The site on this tail assembly chaperone poses a problem of mixed chemistry. Its largely helical surface places aromatic and aliphatic side chains beside amides and charges of both signs, so a nanobody has to cover nonpolar patches while leaving the polar groups with partners or access to water. Every structure and outcome here comes from a computational prediction, and none from an experiment.

Target sequence: MNQREQSWALITLYKRLYKKRYGIDSTMNSYSAQWNFQAILKLKDLSYQQLRDVIEYYFTCDANGHSIDTFFNKYMELNRMRLDLIRDAEKRKQIMAETAERVRRMEERANNSGEAN

Starting nanobody: QVQLVESGGGLVQAGGSLRLSCAASGFTVSKANMYWYRQAPGKEREWVAAITRVGESIRYADSVKGRFTISRDNAKNTVYLQMNSLKPEDTAVYYCNVDILGDSGEIEDYWGQGTQVTVSA

This is the structural model for those sequences.
Amino acid sequence: MNQREQSWALITLYKRLYKKRYGIDSTMNSYSAQWNFQAILKLKDLSYQQLRDVIEYYFTCDANGHSIDTFFNKYMELNRMRLDLIRDAEKRKQIMAETAERVRRMEERANNSGEAN
Amino acid sequence: QVQLVESGGGLVQAGGSLRLSCAASGFTVSKANMYWYRQAPGKEREWVAAITRVGESIRYADSVKGRFTISRDNAKNTVYLQMNSLKPEDTAVYYCNVDILGDSGEIEDYWGQGTQVTVSA
Repeated sequence: MNQREQSWALITLYKRLYKKRYGIDSTMNSYSAQWNFQAILKLKDLSYQQLRDVIEYYFTCDANGHSIDTFFNKYMELNRMRLDLIRDAEKRKQIMAETAERVRRMEERANNSGEAN
Repeated sequence: QVQLVESGGGLVQAGGSLRLSCAASGFTVSKANMYWYRQAPGKEREWVAAITRVGESIRYADSVKGRFTISRDNAKNTVYLQMNSLKPEDTAVYYCNVDILGDSGEIEDYWGQGTQVTVSA
């Protein structure tokens, strides 16, 4: 997909999520939105896939009305917040895995001691 | 007619400064997305800086952050690129670029002629 096609696909995604969230159609100007998405892609601020991910993330936030104008003002901040959330989740998984491995070694030591008995 | 005219290029020693200008006509710079690009010999044209209608509005390529500053003067309908702490790798032809939302919803893309910047070691 070229950038024009990518921009319209992003608009379709936003409109679908908006309707899912609020039950009504967004009143956004699609031509203006398409222009703005193409600007983001031209700048390589975010990739097409990152923009999809950030739009989805946006609708998980407690945003006031989830307007497209707010998205175009804050998409880099939204992406930073999304990436921070992913990083924090990975750290928690790492801590839980390290804890589980320490418990496994303790259980192995206990089994070896019981076996000696 | 949309026109972009760059000026302010030249030869400068490493560590020096230049200010590029992009004088615009046929549209209002405050209502458009304005960009600086550069192209070094044998390389692809690369984005340098933008002043746009989206996000934080002003953006820079990582290679120029902290050294270059984009600005605009709405009264003169002109966009500037202040280039400080210049390095030999900044040597390139610098282009001003605009995109404009046309009446039919098409995005129209315009380029200036370019201005040469040469940074000697």

Residues are numbered sequentially along each chain, without an antibody numbering scheme. All substitutions are in the binder, and each trial is made on the running best and compared with it.

At the start, the binder's CDR2 lies against target N36, I40, F72 and Y75, and its CDR3 covers target Y31, Q34, W35 and Q38. Binder N97, D99 and D109 gather around target K42, while binder Y35, W47 and A50 meet target L43.

## Trial 1: position 35

Y to F at position 35 leaves predicted binding about the same, and the starting design remains the running best. This CDR1 ring packs against target K42 and L43 with or without its hydroxyl, which suggests that the hydroxyl adds little.

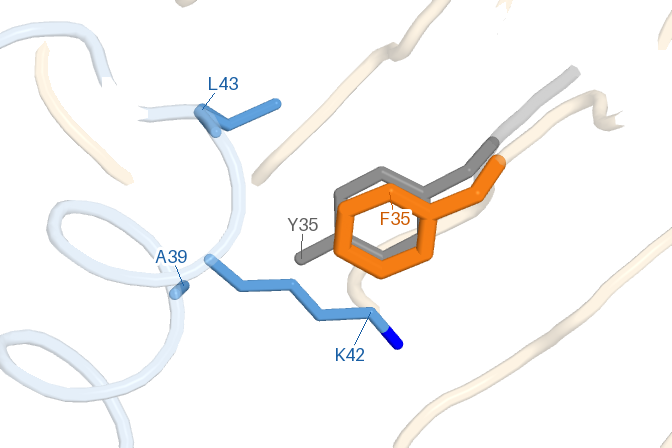
Y to F at position 35 beside target A39, K42 and L43, with the old side chain in gray, the new one in orange and target residues in blue. These views use one predicted model apiece and draw its polar contacts as dashes; a bond that most other predictions lack is treated as absent in the text.

## Trial 2: position 104

S to T at position 104 has no appreciable predicted effect and is not kept. Both side chains only graze target Y31 from CDR3, so the added methyl probably has little to cover.

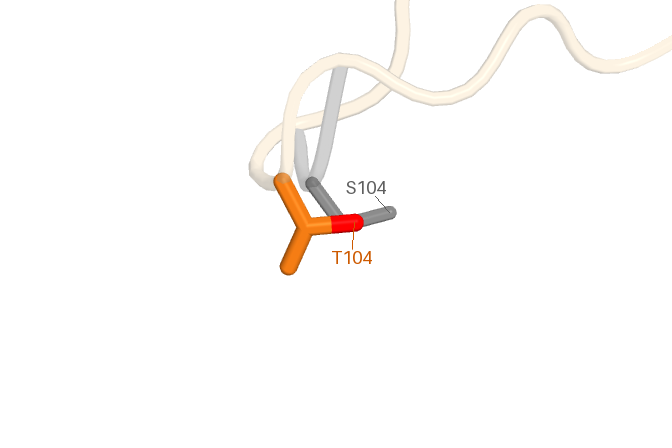
S to T at position 104, with no target residue near enough to be drawn.

## Trial 3: position 35

With Y to D at position 35, the nanobody is predicted to bind more weakly. The ring that lay against target K42 and L43 is gone, and the model cannot place the variant reliably. Aspartate might seem a partner for the lysine, but it is short and costly to bury beside a leucine. Since phenylalanine is tolerated, the position appears to need the ring's nonpolar surface.

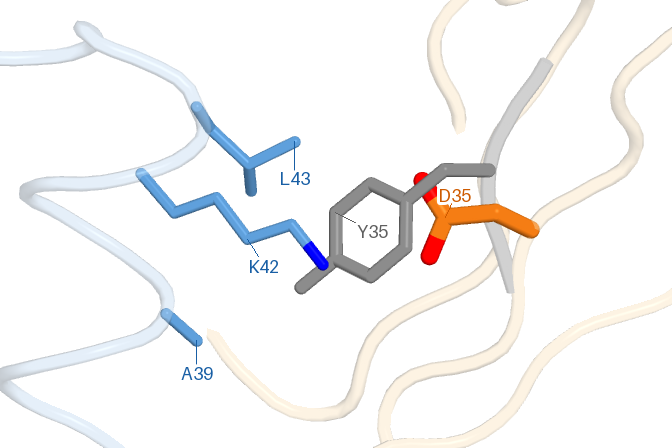
Y to D at position 35, near target A39, K42 and L43.

## Trial 4: positions 50 and 101

A to D at position 50 and L to W at position 101 are together strongly disfavored by the calculation. In the running best, binder A50 in CDR2 rests on target L43, and binder L101 in CDR3 on target Y31 and W35. The variant has no dependable pose. A charge against the leucine or an oversized ring among the aromatics could each be responsible.

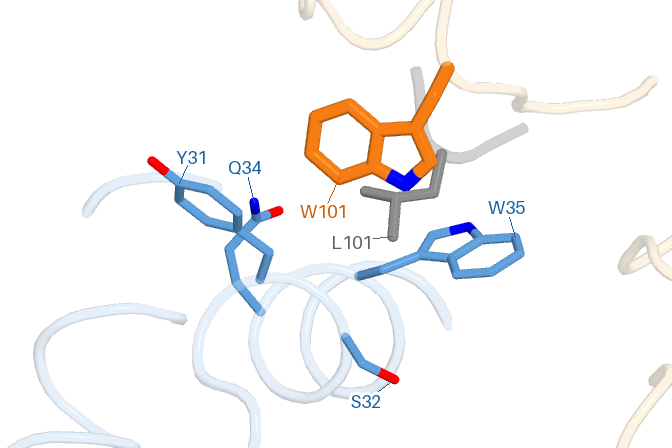
L to W at position 101 near target Y31, S32, Q34 and W35, with the variant overlaid on the earlier pose.

## Trial 5: position 54

The predicted effect of V to T at position 54 is strongly negative. Binder V54 in CDR2 nestles among target N36, I40, F72 and Y75, whereas the threonine variant cannot be docked with confidence. The two side chains have nearly the same shape, so the likely cost is putting a hydroxyl in place of a methyl in a mostly hydrophobic hollow.

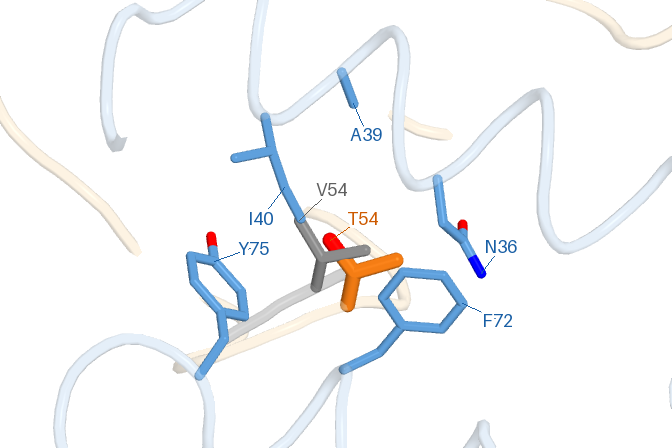
V to T at position 54, among target N36, A39, I40, F72 and Y75.

## Trial 6: position 105

G to Q at position 105 is predicted to bind more tightly and becomes the running best. The CDR3 glycine offers a backbone hydrogen bond to target Q34; the glutamine instead packs against target Y31. Covering that ring apparently outweighs the lost bond, and glutamine can do so while its polar tip remains compatible with water.

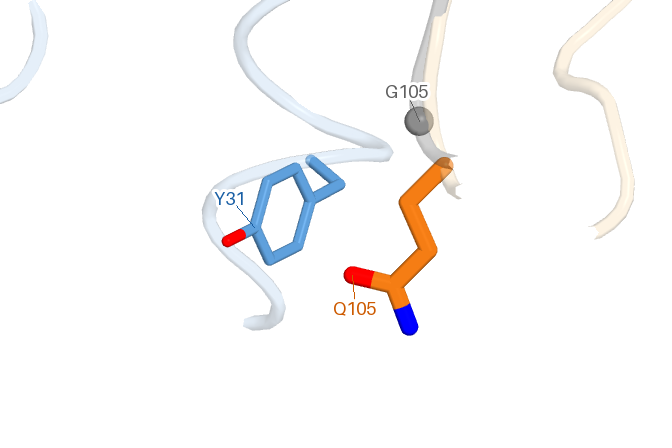
G to Q at position 105, beside target Y31.

## Trial 7: positions 53, 55, 59 and 107

R to Y at position 53, G to N at position 55, R to T at position 59 and I to M at position 107 give a variant predicted to bind far worse. Its placement is uncertain, but much is at stake in CDR2. Binder R53 packs on target W35 and hydrogen bonds to N36, and binder G55 pairs its backbone with that of target F72. Binder R59 touches target L43, forms a salt bridge with D45 and hydrogen bonds to Y75. In CDR3, binder I107 covers target Q34, W35 and Q38. No single substitution can be blamed.

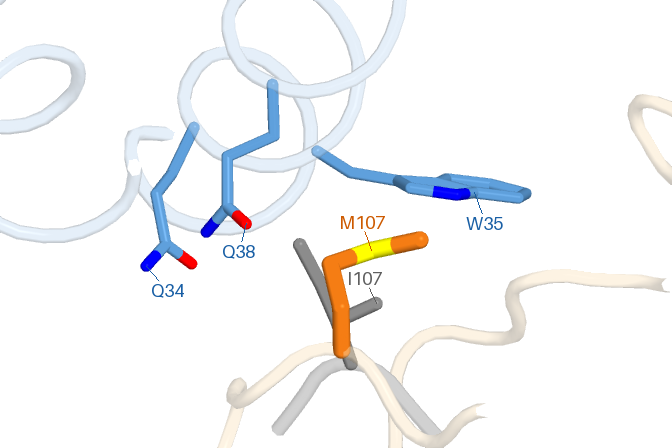
I to M at position 107 near target Q34, W35 and Q38, with the variant overlaid on the earlier pose.

## Trial 8: positions 54 and 99

The calculation disfavors V to M at position 54 combined with D to T at position 99. Methionine keeps the valine's current contacts with target N36 and I40 and also reaches F72, but the backbone bond between binder G55 and target F72 disappears. In CDR3, threonine retains the hydrogen bond to target W35 but merely packs against K42, where aspartate forms a salt bridge. Either loss could outweigh the added packing.

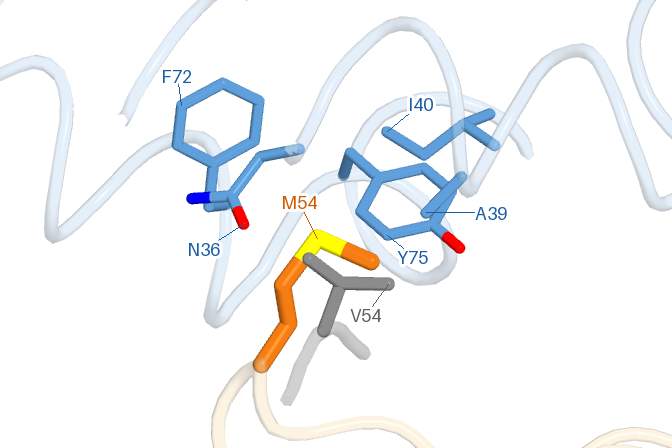
V to M at position 54, among target N36, A39, I40, F72 and Y75.

## Trial 9: positions 54, 59, 97 and 109

With V to L at position 54, R to Y at position 59, N to G at position 97 and D to G at position 109, predicted binding is much weaker. No trustworthy pose emerges. The set enlarges the residue facing target N36 and I40, removes the charge paired with target D45, and deletes the side chain that hydrogen bonds to target K42 from position 97. Binder D109 only brushes that lysine in the running best. The individual costs cannot be separated.

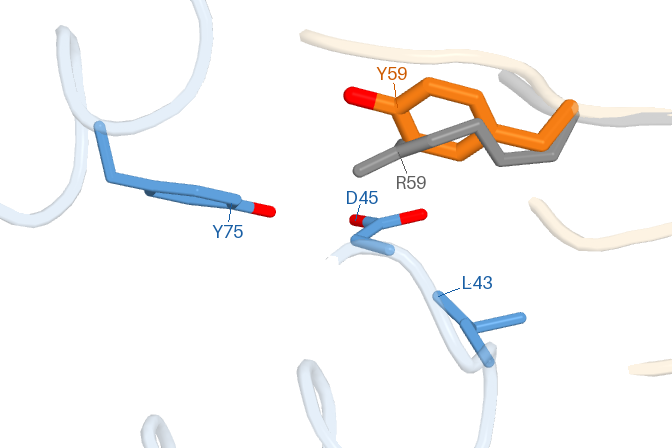
R to Y at position 59 near target L43, D45 and Y75, with the variant overlaid on the earlier pose.

## Trial 10: position 101

L to E at position 101 has a large negative predicted effect. The leucine lies against target Y31, S32 and W35, and with glutamate the model finds no convincing arrangement. A carboxylate beside these rings would probably shed water without gaining a countercharge.

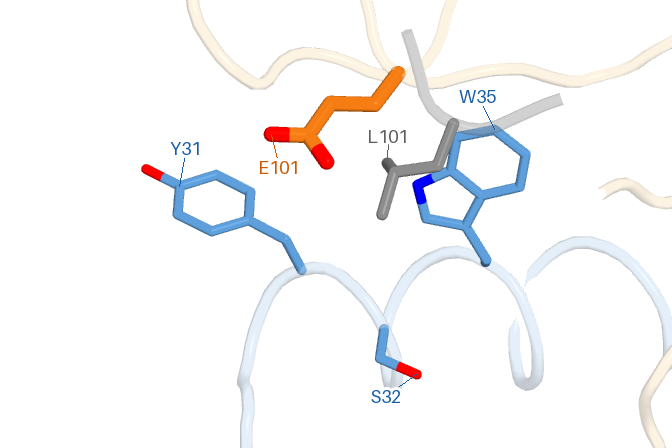
L to E at position 101, beside target Y31, S32 and W35.

## Trial 11: positions 33, 97, 99 and 101

The combination of N to Y at position 33, N to Q at position 97, D to N at position 99 and L to Q at position 101 is heavily disfavored by the calculation. Binder N33 in CDR1 only skims target W35 and A39, and may lack room for a ring. The other substitutions lengthen one partner of target K42, neutralize another and make the leucine's position polar. Without a reliable pose, each remains only a possible cause.

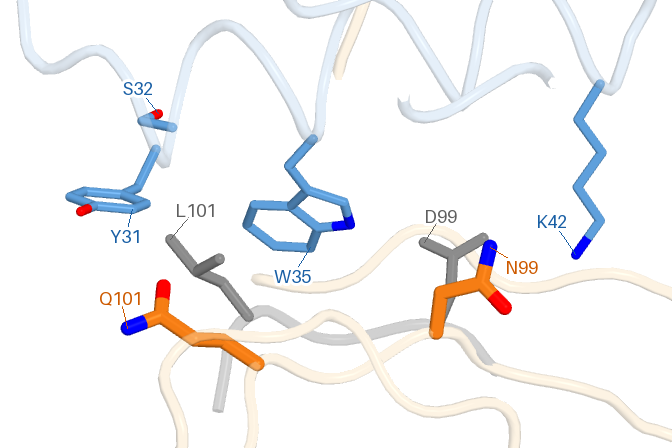
L to Q at position 101 and D to N at position 99 near target Y31, S32, W35 and K42, with the variant overlaid on the earlier pose.

## Trial 12: position 53

R to E at position 53 is predicted to bind much more weakly. Arginine lies along target W35 and hydrogen bonds to N36, while the glutamate variant cannot be positioned with any certainty. A negative charge may be unwelcome beside the electron-rich indole.

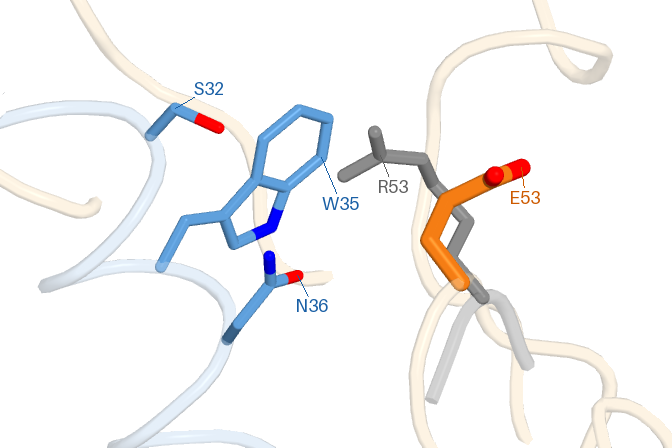
R to E at position 53, near target S32, W35 and N36.

## Trial 13: position 53

For R to K at position 53, the predicted effect is negative. Lysine holds neither of arginine's contacts, with target W35 or N36, and a new salt bridge from binder E106 to target R4 does not compensate. Positive charge alone thus seems insufficient; the contacts with those residues probably matter more.

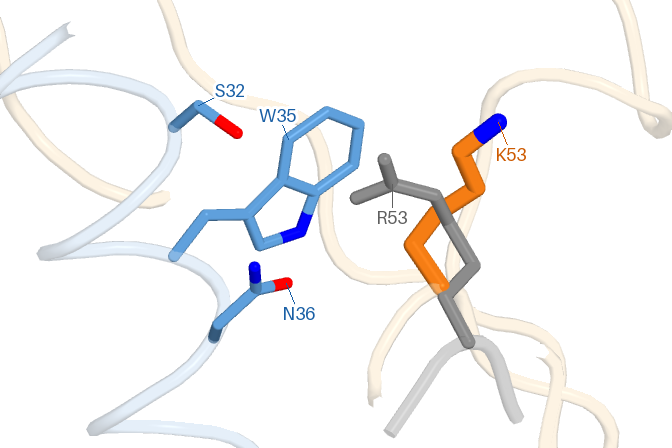
R to K at position 53, near target S32, W35 and N36.

## Trial 14: positions 35, 52, 56 and 102

Y to F at position 35, T to V at position 52, E to P at position 56 and G to S at position 102 are together predicted to bind better, and all enter the running best. In CDR2, valine packs on target L43, which threonine hardly reaches, and proline meets target M76, where glutamate has no stable contact. Phenylalanine preserves the packing on target K42 and L43, and position 102 stays without a steady partner.

Binder D99 adds packing on target K42 but loses its hydrogen bond to W35, and binder R53 loses its bond to target N36. Added nonpolar contact plausibly explains the gain, though no substitution is shown to be responsible.

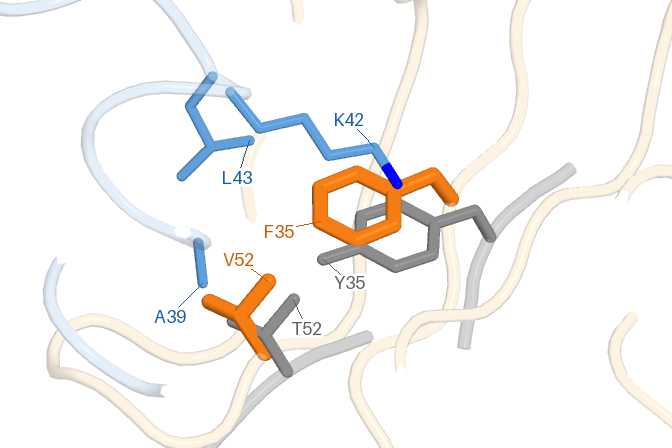
Y to F at position 35 and T to V at position 52, near target A39, K42 and L43.

## Trial 15: positions 32 and 53

The calculation favors A to G at position 32 with R to S at position 53, and both are carried forward. Serine keeps the packing on target W35 and restores the hydrogen bond to N36, showing that the modelled bond needs no charge. Position 32 in CDR1 touches target W35 only lightly before and after.

Nearby, binder N33 now packs on target W35, binder D99 gains a backbone hydrogen bond to it, and binder L101 gains packing on target S32, although binder V52 leaves target L43. The smaller residues may jointly let the loops settle around the tryptophan.

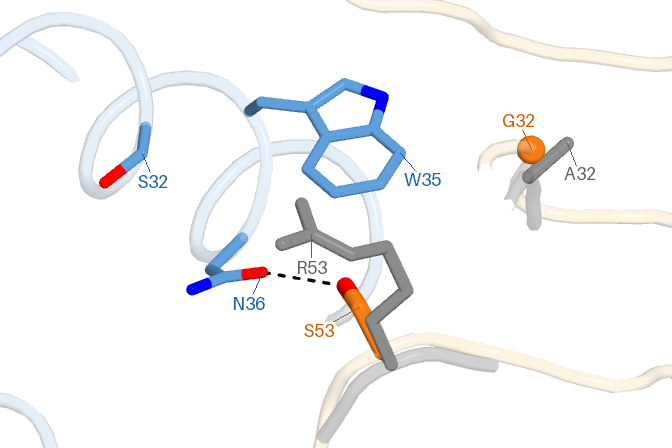
R to S at position 53 and A to G at position 32, near target S32, W35 and N36.

## Trial 16: positions 32, 53, 100 and 101

G to R at position 32, S to R at position 53, I to V at position 100 and L to F at position 101 yield a design predicted to bind worse. Binder R32 packs on target W35, but binder R53 only skirts target N36 and F72, giving up serine's packing and hydrogen bond. Binder F101 keeps target Y31 and W35 while trading S32 for Q34, and position 100 remains marginal.

Binder N33 exchanges its packing on target W35 for hydrogen bonds to that residue's backbone and to N36, plus contact with A39. In the framework, binder Y37 loses target K42, and binder W47 loses its bond to the backbone of target L43. The added bulk may shift the whole binder.

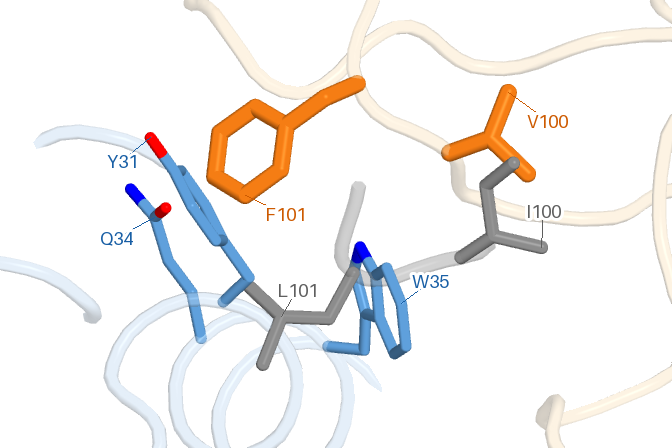
L to F at position 101 and I to V at position 100 near target Y31, Q34 and W35, with the old binder overlaid on the new pose.

## Trial 17: positions 59 and 100

Predicted binding falls sharply with R to L at position 59 and I to P at position 100. The model settles on no credible pose. Leucine cannot reproduce arginine's salt bridge to target D45 or its hydrogen bond to Y75. Binder I100 scarcely contacts target W35, but a proline there could distort CDR3 between D99 and L101, so either substitution may be at fault.

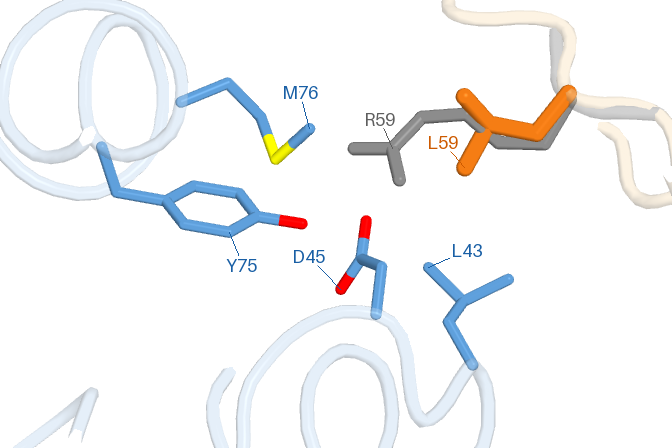
R to L at position 59 near target L43, D45, Y75 and M76, with the variant overlaid on the earlier pose.

## Trial 18: positions 35, 53, 56 and 100

F to L at position 35, S to D at position 53, P to A at position 56 and I to T at position 100 have a strongly negative predicted effect. Leucine keeps target K42 but misses L43. Aspartate loses serine's packing on target W35 and its bond to N36, and alanine gives up proline's slight touch on target M76. Position 100 stays peripheral.

Binder V52 regains target L43, and binder D99 swaps its backbone bond to target W35 for another hydrogen bond to that residue. The losses at positions 35 and 53 echo earlier trials and are plausible causes, though neither is isolated.

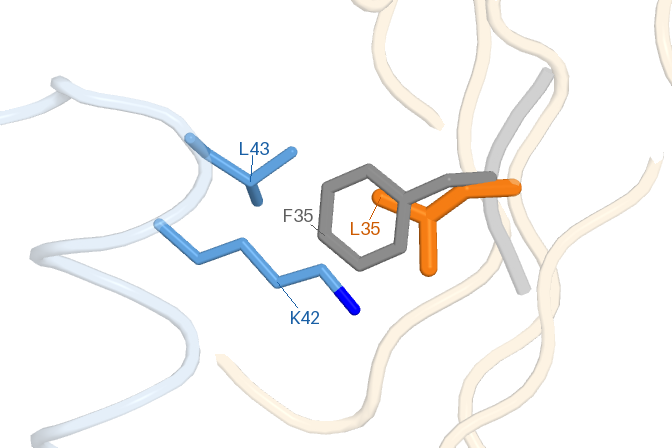
F to L at position 35, beside target K42 and L43.

## Trial 19: positions 33 and 105

With N to V at position 33 and Q to R at position 105, the nanobody is predicted to bind far more weakly. Binder N33 packs on target W35 and binder Q105 on target Y31, while the variant's pose is unresolved. Branched valine may fit poorly, or arginine's charge may be unsuitable, but the contacts do not settle the cause.

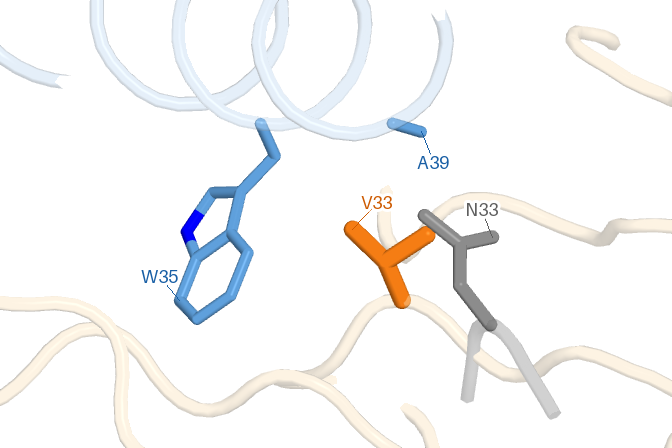
N to V at position 33, near target W35 and A39.

## What the predictions favor

The best design overall comes from trial 15. It has a confidently modelled interface and is predicted to bind far better than the start, from which it differs by G32, F35, V52, S53, P56, S102 and Q105.

Its sequence is: QVQLVESGGGLVQAGGSLRLSCAASGFTVSKGNMFWYRQAPGKEREWVAAIVSVGPSIRYADSVKGRFTISRDNAKNTVYLQMNSLKPEDTAVYYCNVDILSDSQEIEDYWGQGTQVTVSA

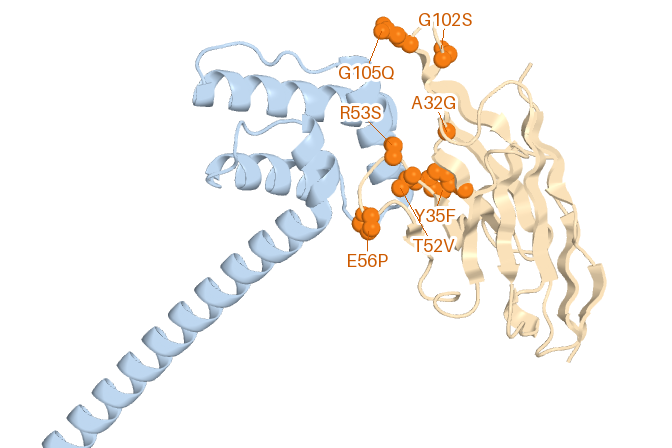
The final complex, with the target in pale blue, the binder in pale orange and side chains that differ from the start as orange spheres.

The predictions favor nonpolar side chains of suitable size at the core: an aromatic ring at binder position 35 against target K42 and L43, valine at 54 among target N36, I40, F72 and Y75, and leucine at 101 over target Y31 and W35. Glutamine at 105 extends the cover of target Y31. Beside target W35 and N36, they favor a small hydrogen-bonding serine at binder position 53, tested together with glycine at 32.

They also favor keeping binder N97, D99 and D109 around target K42, binder R59 opposite target D45 and Y75, binder G55 against the backbone of target F72, and binder N33 and I107 on target W35, though these are changed only in combinations. Framework Y37 and W47 support the contact with target K42 and L43 and are untested.

The clearest things to avoid, according to the calculation, are acidic side chains at binder positions 35, 53 and 101, lysine at 53 and a hydroxyl at 54.